Q: The target is a probable hydrogen peroxide-inducible genes activator from Actinomycetes, possibly just one domain: MQFRQLEYFVALARERHFARAASACYVSQPALSEAIRKLEHELGVPLVLRGSNFEGLTRRGIAWSSGREGSSRTVTRWSMK

The starting binder is an antibody Fv: VH: EVQLVESGGGLVQPGGSLRLSCAASGYTFTDYLMHWVRQAPGKGLEWVGMIEPSEGFTRFNPNFKDRFTISADTSKNTAYLQMNSLRAEDTAVYYCATFPNDFNDGAYWGQGTLVTVSS VL: DIQMTQSPSSLSASVGDRVTITCKSSQSLLLLFGNGNRLAWYQQKPGKAPKLLIYWASTLASGVPSRFSGSGSGTDFTLTISSLQPEDFATYYCQQLRSHPATFGQGTKVEIK

Predicted structure:
């Protein structure tokens, strides 16, 4: 479950545009945005700089996007915490 | 009750154009991507493209390169497929549809509209 | 593009039979983080639109009878009908939503013997 939200976050970090990321994942923009908000709530930290549009990633968002765009072993280490 | 109703199909000559409509009701139009899928007689399903209705962002199957466009009018809960430079191989039933996502199994399909391209 | 290949292309079966249909993708449908496959199964009767049966490889859609089940991961997927009913004679399609463009298998026609 939570890894689907990470997939959406990685797509947003890559596309740097909410609607483009949503279409890449075959979801609507509101659904993608809500999934990312839920992910931030579960992690207790913001990942995305918010305005009416995509304004970039937070420092924590950059760290997560780099680890999630690397090898599959990064996912394993995150899940162990 | 969710309904998707396609319209605008018919007989058209090769090289012609046709605009299909997909009227949606019974759900929040912007909660789903709207897809167009076609099925040639006796053949399988082929994805044509999609629109994200809130901002109008579209994606297409490369097989339809520059011949088709997709638009939406959120005030009418309606998506459109504009088909240009039609060929005999474009003869198919055209469906509009939503696909399932993480948050629901909302896979709604219209009954389709037949497009026949023949000389 | 991810190509989807179904087997068999058609089959004949009797009411009460266990039926299995396979779908193989040319690339993995598994998410980047290894938890979930973006594969759906549809049923289509002549002259009708497709109807969703299974999504996320194994999740049964609302209102679909429990005799339908989906399994598999990565590139190899199976739709199973545990006891075929008269209303199950139809064509079945798999669909991947892992990457653009979305693609369908060529279909498997299930006919009455």
């Amino acid at each position: 479950m939570q890894f689907r939200q990470l997939e959406y976050f990685v797509a947003l970090a890559r596309e740097r545009h909410f609607a483009r990321a949503a279409s890449a994942c075959y979801v609507s923009q509101p659904a993608l945005s809500e999934a990312i908000r839920k992910l931030e709530h579960e992690l207790g930290v913001p990942l995305v700089l918010r305005g009416s549009n995509f304004e970039g990633l937070t420092r924590r968002g950059i760290a997560w996007s780099s680890g999630r765009e690397g090898s599959s072993r990064t996912v394993t280490r995150w899940s162990m915490k | 009750e969710v309904q998707l109703v396609e319209s605008g199909g018919g007989l058209v000559q090769p090289g012609g154009s046709l605009r299909l409509s997909c009227a949606a009701s019974g759900y929040t139009f912007t909660d789903y991507l709207m897809h167009w899928v076609r099925q040639a007689p006796g053949k399988g399903l082929e994805w044509v493209g999609m629109i994200e209705p809130s901002e109008g962002f579209t994606r297409f199957n490369p097989n339809f390169k520059d011949r088709f466009t997709i638009s939406a009018d959120t005030s009418k809960n309606t998506a459109y497929l504009q088909m240009n430079s039609l060929r005999a191989e474009d003869t198919a039933v055209y469906y509009c549809a939503t696909f399932p996502n993480d948050f629901n199994d909302g896979a709604y399909w219209g009954q389709g509209t037949l497009v026949t391209v023949s000389s | 593009d991810i190509q989807m290949t179904q087997s068999p292309s058609s089959l004949s079966a009797s009411v009460g039979d266990r039926v299995t249909i396979t779908c193989k993708s040319s690339q993995s449908l598994l998410l980047l983080f290894g938890n979930g496959n973006r594969l759906a199964w549809y049923q289509q009767k002549p002259g009708k639109a497709p109807k969703l049966l299974i999504y996320w490889a194994s999740t049964l859609a609302s209102g679909v009878p429990s005799r339908f089940s989906g399994s598999g991961s990565g590139t190899d997927f199976t739709l199973t009908i545990s006891s075929l009913q008269p209303e199950d004679f139809a064509t079945y399609y798999c669909q991947q939503l892992r990457s653009h463009p979305a693609t369908f298998g060529q279909g498997t026609k299930v006919e009455i013997k």

How does it sit?

A: All structures and outcomes here are computed, not measured. Numbering runs sequentially along each chain, and binder residues are marked VH or VL.

Target Y26, in a loop, nestles among VH L33 and H35 and VL L97, H100 and A102. CDR-L1 lies along the target's first helix, where VL F33 meets target F3, L6 and V10. VL R98 forms a salt bridge with target E7, as does VH D102 with target R4. In CDR-H2, VH F57 and R59 cover target R20 and S23.

Q: Would VL P101N strengthen the predicted grip?

A: No, it is predicted to weaken it. This CDR-L3 proline only grazes target Y26, yet the asparagine variant has no reliable placement. The ring may brace the loop for its neighbours. The starting design remains the incumbent.

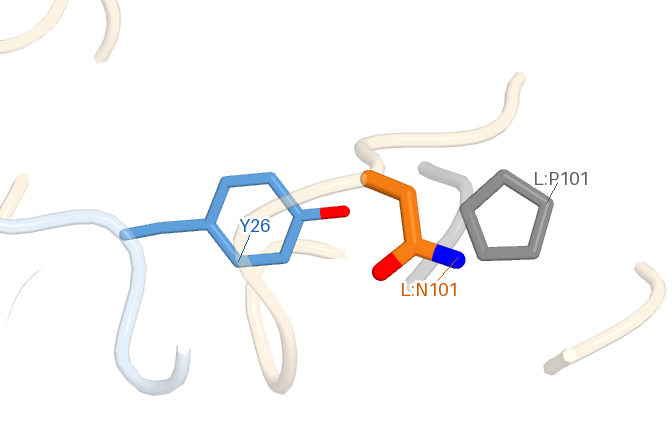
VL P101N beside target Y26, laid onto the earlier pose, with the old side chain gray, the new one orange and the target blue. Only one of the repeated predictions is pictured each time, with dashes for its possible hydrogen bonds; the text follows the consensus of the predictions, so the two can differ.

Q: Say whether VH E52K raises predicted binding.

A: It doesn't; it lowers it in the model. The glutamate lightly brushes target A19 and Q29, and with lysine the pose becomes uncertain. Either the reversed charge or the longer side chain could be responsible.

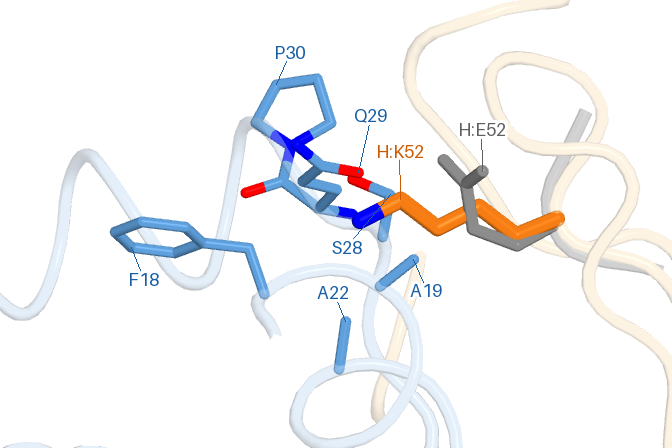
VH E52K laid onto the earlier pose, near target A19, S28 and Q29.

Q: Is VH G106D something I'd regret ordering, going by the predictions?

A: No, predicted binding improves, and this becomes the incumbent. Neither residue at this CDR-H3 position keeps contact with the target. Elsewhere, VH E52 gains a hydrogen bond to the target Q29 backbone, VH E55 meets that same residue and VH F103 reaches target Y8, while contacts such as VL L31 with target R4 disappear. Replacing flexible glycine may steady the loop, which would be an indirect benefit.

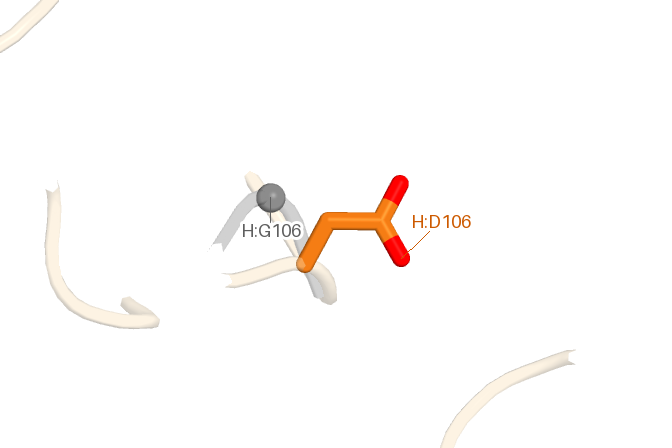
VH G106D, with the old binder laid onto the new pose and no target residue close enough to draw.

Q: Would VH E55S, VH F57Y and VL A102P together strengthen the modelled grip?

A: Yes, the predicted gain is large, and all three carry forward. VH S55 only skims target A19 and Q29, where glutamate rested against them. VH Y57 keeps phenylalanine's contacts with target A19, R20 and S23 and adds H17. VL P102 stays against target Y26 but loses alanine's backbone hydrogen bond, as proline has no amide hydrogen. VH N101 also settles against target Y26. A stiffer CDR-L3 or a better-fitting CDR-H2 could help, but no single swap can take the credit.

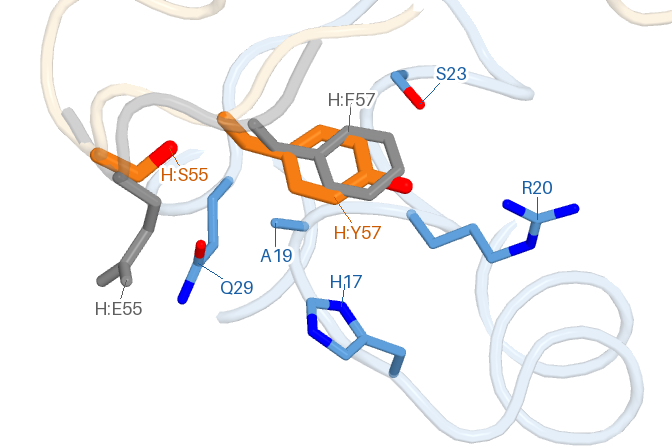
VH F57Y and E55S with target H17, A19, R20, S23 and Q29.

Q: Say whether VL H100Y raises computed binding.

A: It doesn't; computed binding falls. Histidine leans on target A24, while tyrosine also touches target S23 and Y26 and hydrogen-bonds to the S23 backbone. However, VH N101 loses its hydrogen bond to the target Y26 backbone, VH M50 leaves target S23, and VH Y57 leaves target H17. The larger ring seems to win contacts at other residues' expense.

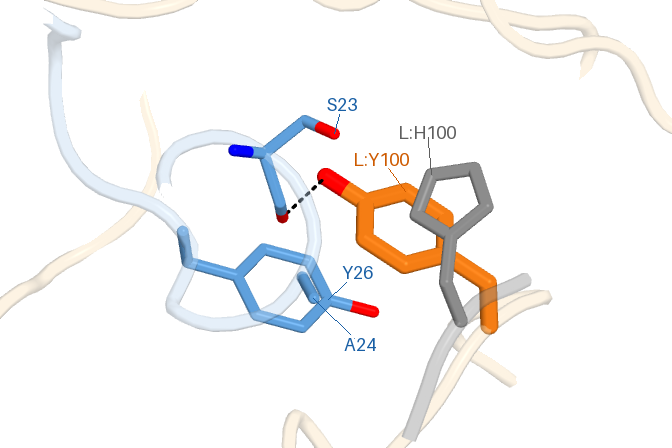
VL H100Y with target S23, A24 and Y26.

Q: Would I regret ordering VH S54Y?

A: Probably; predicted binding gets worse. Serine just brushes target P30, whereas tyrosine lies against target Q29 and P30. Meanwhile VH Y57 loses target H17, and VH N101 no longer presses on target Y26. Bulk here may disturb the fit elsewhere.

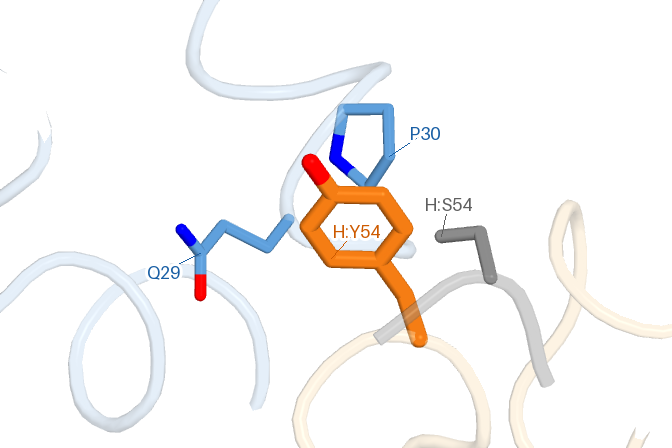
VH S54Y with target Q29 and P30.

Q: Would VH S55R tighten the predicted hold?

A: No, predicted binding stays roughly where it was, so serine remains. Arginine replaces glancing contacts with target A19 and Q29 by lying along Q29 and hydrogen-bonding to it, while VH Y57 loses target H17. The cost of ordering a flexible side chain may offset the new bond.

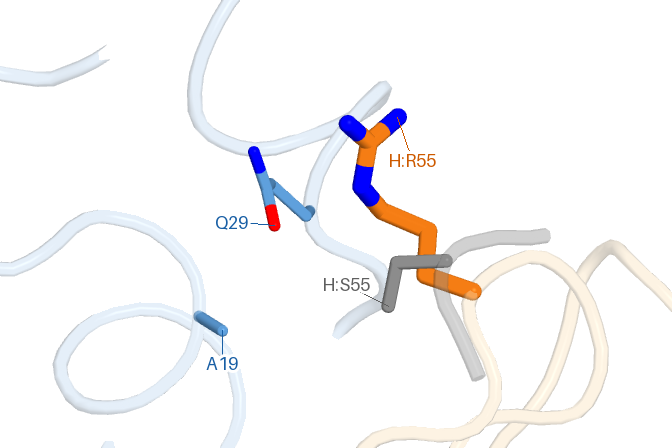
VH S55R with target A19 and Q29.

Q: Say whether VL P101F raises modelled binding.

A: It doesn't; modelled binding drops sharply. Proline hardly touches target Y26, but phenylalanine leaves no trustworthy pose. Since polar and aromatic replacements both lose, proline's value probably lies in shaping the backbone.

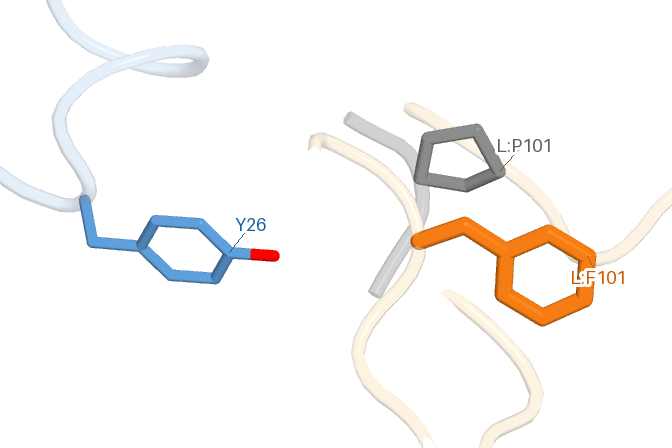
VL P101F with target Y26.

Q: Is VH S55E with VH D105P and VL P102A a variant I'd regret ordering?

A: Probably; predicted binding gets far worse, with no dependable pose. In the incumbent, VH S55 skims target A19 and Q29, VH D105 has no lasting target contact, and VL P102 rests on target Y26. Two swaps restore starting residues and the other restricts the CDR-H3 backbone, but their effects can't be separated here.

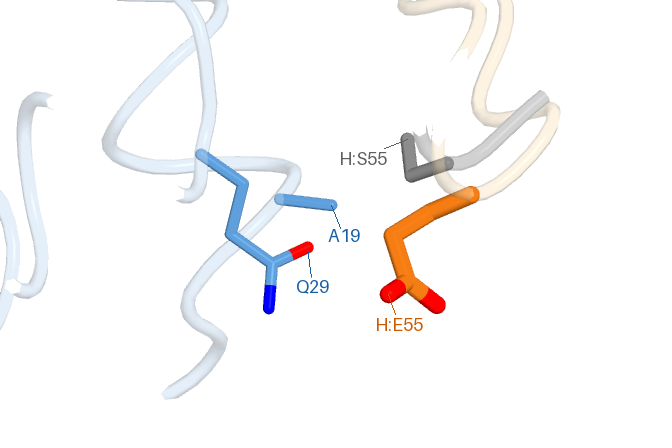
VH S55E with target A19 and Q29.

Q: Would VH S54T strengthen the computed grip?

A: No, computed binding stays about level, and the incumbent stands. Threonine's extra methyl group makes fuller contact with target P30 than serine does, while VH Y57 loses target H17. The position appears to accept a small addition more readily than a ring.

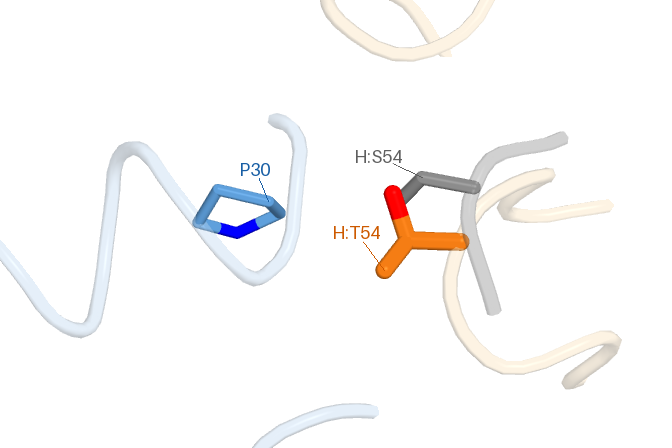
VH S54T with target P30.

Q: Say whether VH D102V raises predicted binding.

A: It doesn't; the predicted loss is large. Aspartate sits against target R4 and Y8, hydrogen-bonding to Y8 and, through its backbone, to R4. With valine, the binder can't be placed reliably. Valine's side chain can neither accept a hydrogen bond nor complement the arginine's charge, which plausibly explains the loss.

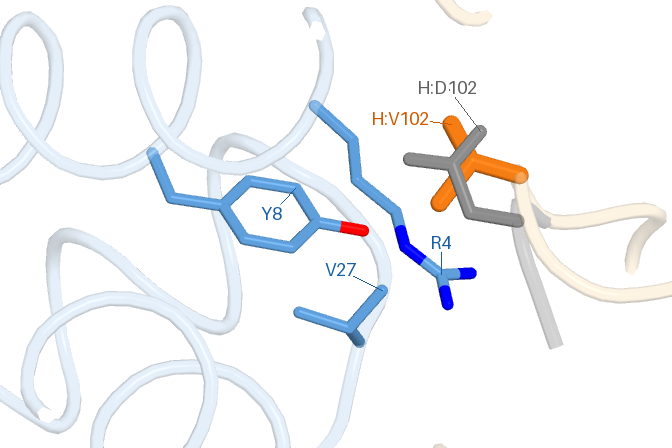
VH D102V laid onto the earlier pose, with target R4, Y8 and V27.

Q: Is VH N101Y a swap I'd regret ordering?

A: Probably; binding is expected to be much worse. Asparagine hydrogen-bonds to the target Y26 backbone and tucks against target Y26 and V27. Tyrosine gives no convincing pose, perhaps because it cannot reproduce that close polar fit.

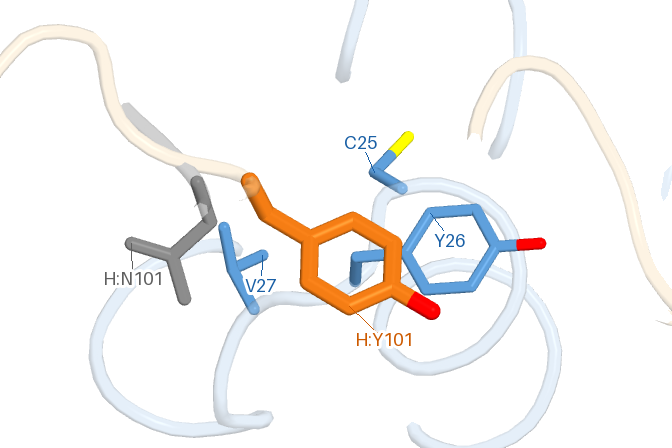
VH N101Y laid onto the earlier pose, with target C25, Y26 and V27.

Q: Would VH E52D strengthen the modelled hold?

A: Yes, modelled binding strengthens, making this the incumbent. Aspartate keeps glutamate's contact with target S28 and makes a hydrogen bond to the target Q29 backbone that the previous incumbent lacks. VH S54 closes on target P30, and VL H100 bonds to the target S23 backbone. Some packing goes: VH Y57 with target H17, VH N101 with target Y26, and VH F103 with target R4. The shorter side chain probably positions the same charge better.

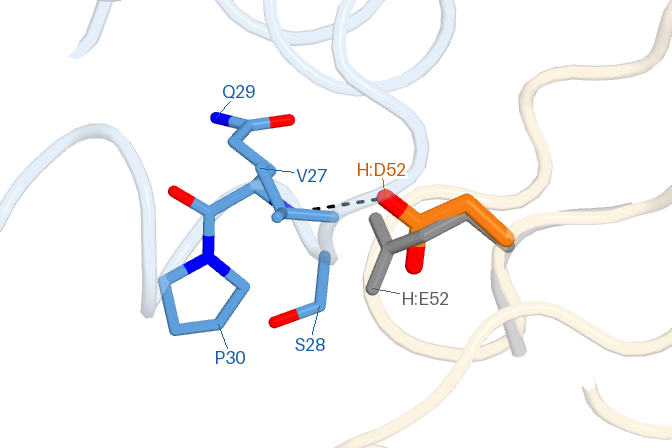
VH E52D with target V27, S28, Q29 and P30.

Q: Say whether VH N101D raises computed binding.

A: It doesn't; computed binding falls steeply, and the pose is unresolved. Asparagine touches target V27 and bonds to the target Y26 backbone. Aspartate is nearly the same size, but its side chain is charged and cannot donate a hydrogen bond. That suggests the amide itself matters.

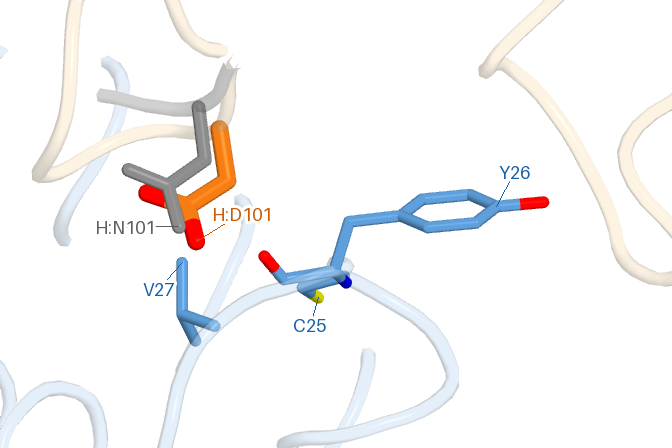
VH N101D laid onto the earlier pose, with target C25, Y26 and V27.

Q: Would I regret ordering VL L31I?

A: Not really; predicted binding is essentially unchanged, though the swap isn't kept. Leucine rests on target E7, isoleucine scarcely reaches it, and VH Y57 regains target H17. This leucine's contact seems to contribute little.

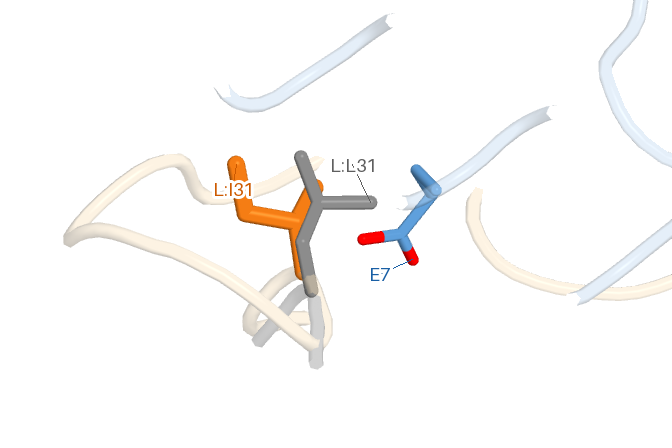
VL L31I with target E7.

Q: Would VH D105P, VL L30A and VL L31A together strengthen the predicted grip?

A: No, it stays about the same in the model, and the incumbent holds. VH 105 and VL 30 have no persistent target contact before or after. VL A31 mostly withdraws from target E7, while VH Y57 picks up target H17. Because VH D105P is tolerated here, it seems unlikely to be the sole cause of the earlier three-swap loss.

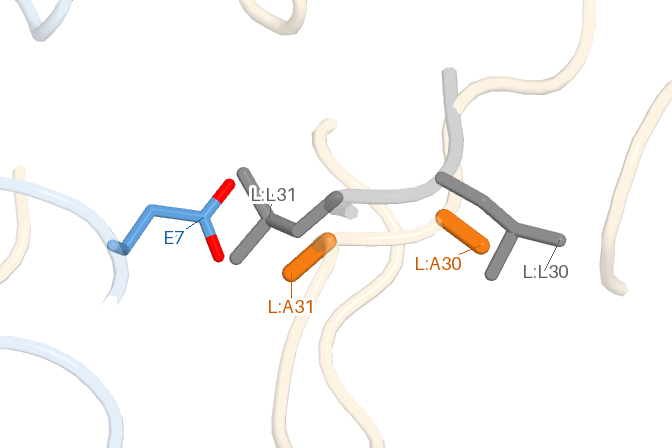
VL L31A and L30A with target E7.

Q: Say whether VH N101L raises modelled binding.

A: It doesn't; modelled binding is far lower, with no credible pose. Leucine might cover target V27 as asparagine does, but its side chain cannot bond to the target Y26 backbone. Aromatic, acidic and aliphatic replacements all lose heavily, consistent with a need for a compact, neutral hydrogen-bond donor.

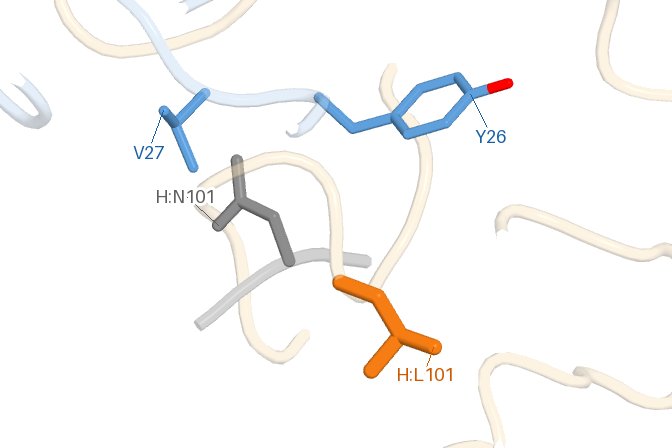
VH N101L laid onto the earlier pose, with target Y26 and V27.

Q: Is VH S55Y something I'd regret ordering?

A: Probably; predicted binding is far worse. Serine grazes target A19 and Q29, and tyrosine grazes only Q29. The binder shifts, and VH R59 loses its hydrogen bond to the target R20 backbone. Since long, flexible arginine is tolerated, the trouble may be the ring's rigid bulk.

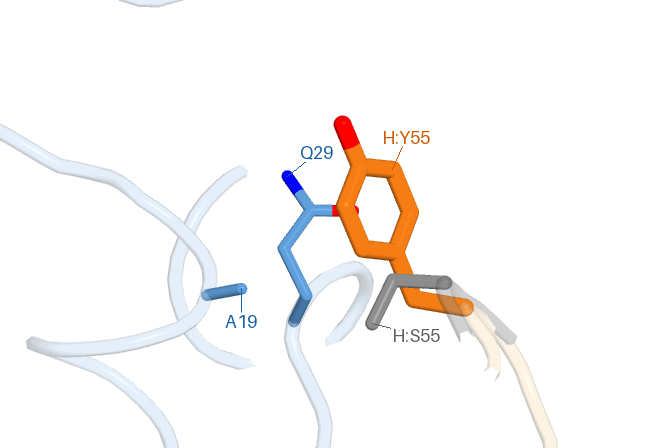
VH S55Y with target A19 and Q29.

Q: Which design comes out best overall?

A: The one carrying VH E52D, E55S, F57Y and G106D with VL A102P. It is predicted to bind far better than the start, with a confidently modelled interface.

Its sequence is: VH: EVQLVESGGGLVQPGGSLRLSCAASGYTFTDYLMHWVRQAPGKGLEWVGMIDPSSGYTRFNPNFKDRFTISADTSKNTAYLQMNSLRAEDTAVYYCATFPNDFNDDAYWGQGTLVTVSS VL: DIQMTQSPSSLSASVGDRVTITCKSSQSLLLLFGNGNRLAWYQQKPGKAPKLLIYWASTLASGVPSRFSGSGSGTDFTLTISSLQPEDFATYYCQQLRSHPPTFGQGTKVEIK

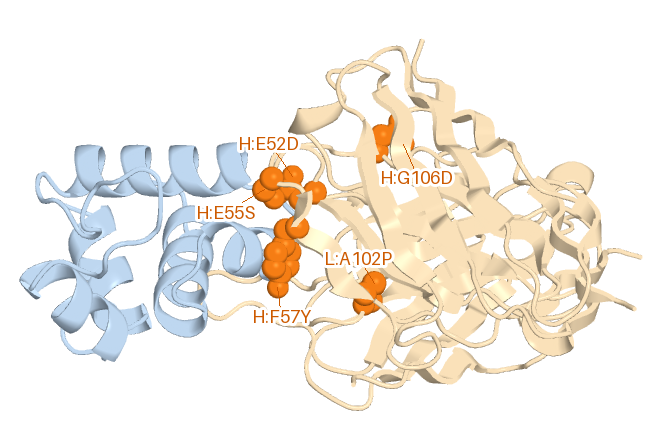
The whole final complex, with the target pale blue, the binder pale orange and side chains that differ from the start as orange spheres.

Q: What does this target want from a binder?

A: The predictions favor enclosing target Y26 with VH L33 and H35 and VL L97, H100 and P102, while short polar side chains engage the nearby backbone: VH N101 at target Y26 and VH D52 at target Q29. Along the first helix, they favor acidic VH D102 by target R4 and Y8. Aromatic VL F33 and the salt bridge from VL R98 to target E7 also sit there, though no swap tests them. Aromatic VH Y57 and hydrogen-bonding VH R59 cover target R20 and S23.

They also favor VL P101 and VH D106, probably for loop shape, while VL L30 and L31 appear forgiving. Avoid lysine at VH 52, tyrosine at VH 54, VH 55 or VL 100, and giving up the amide at VH 101 or the acid at VH 102. Added bulk can make more local contact and still lower predicted binding, so judge each swap across the whole interface.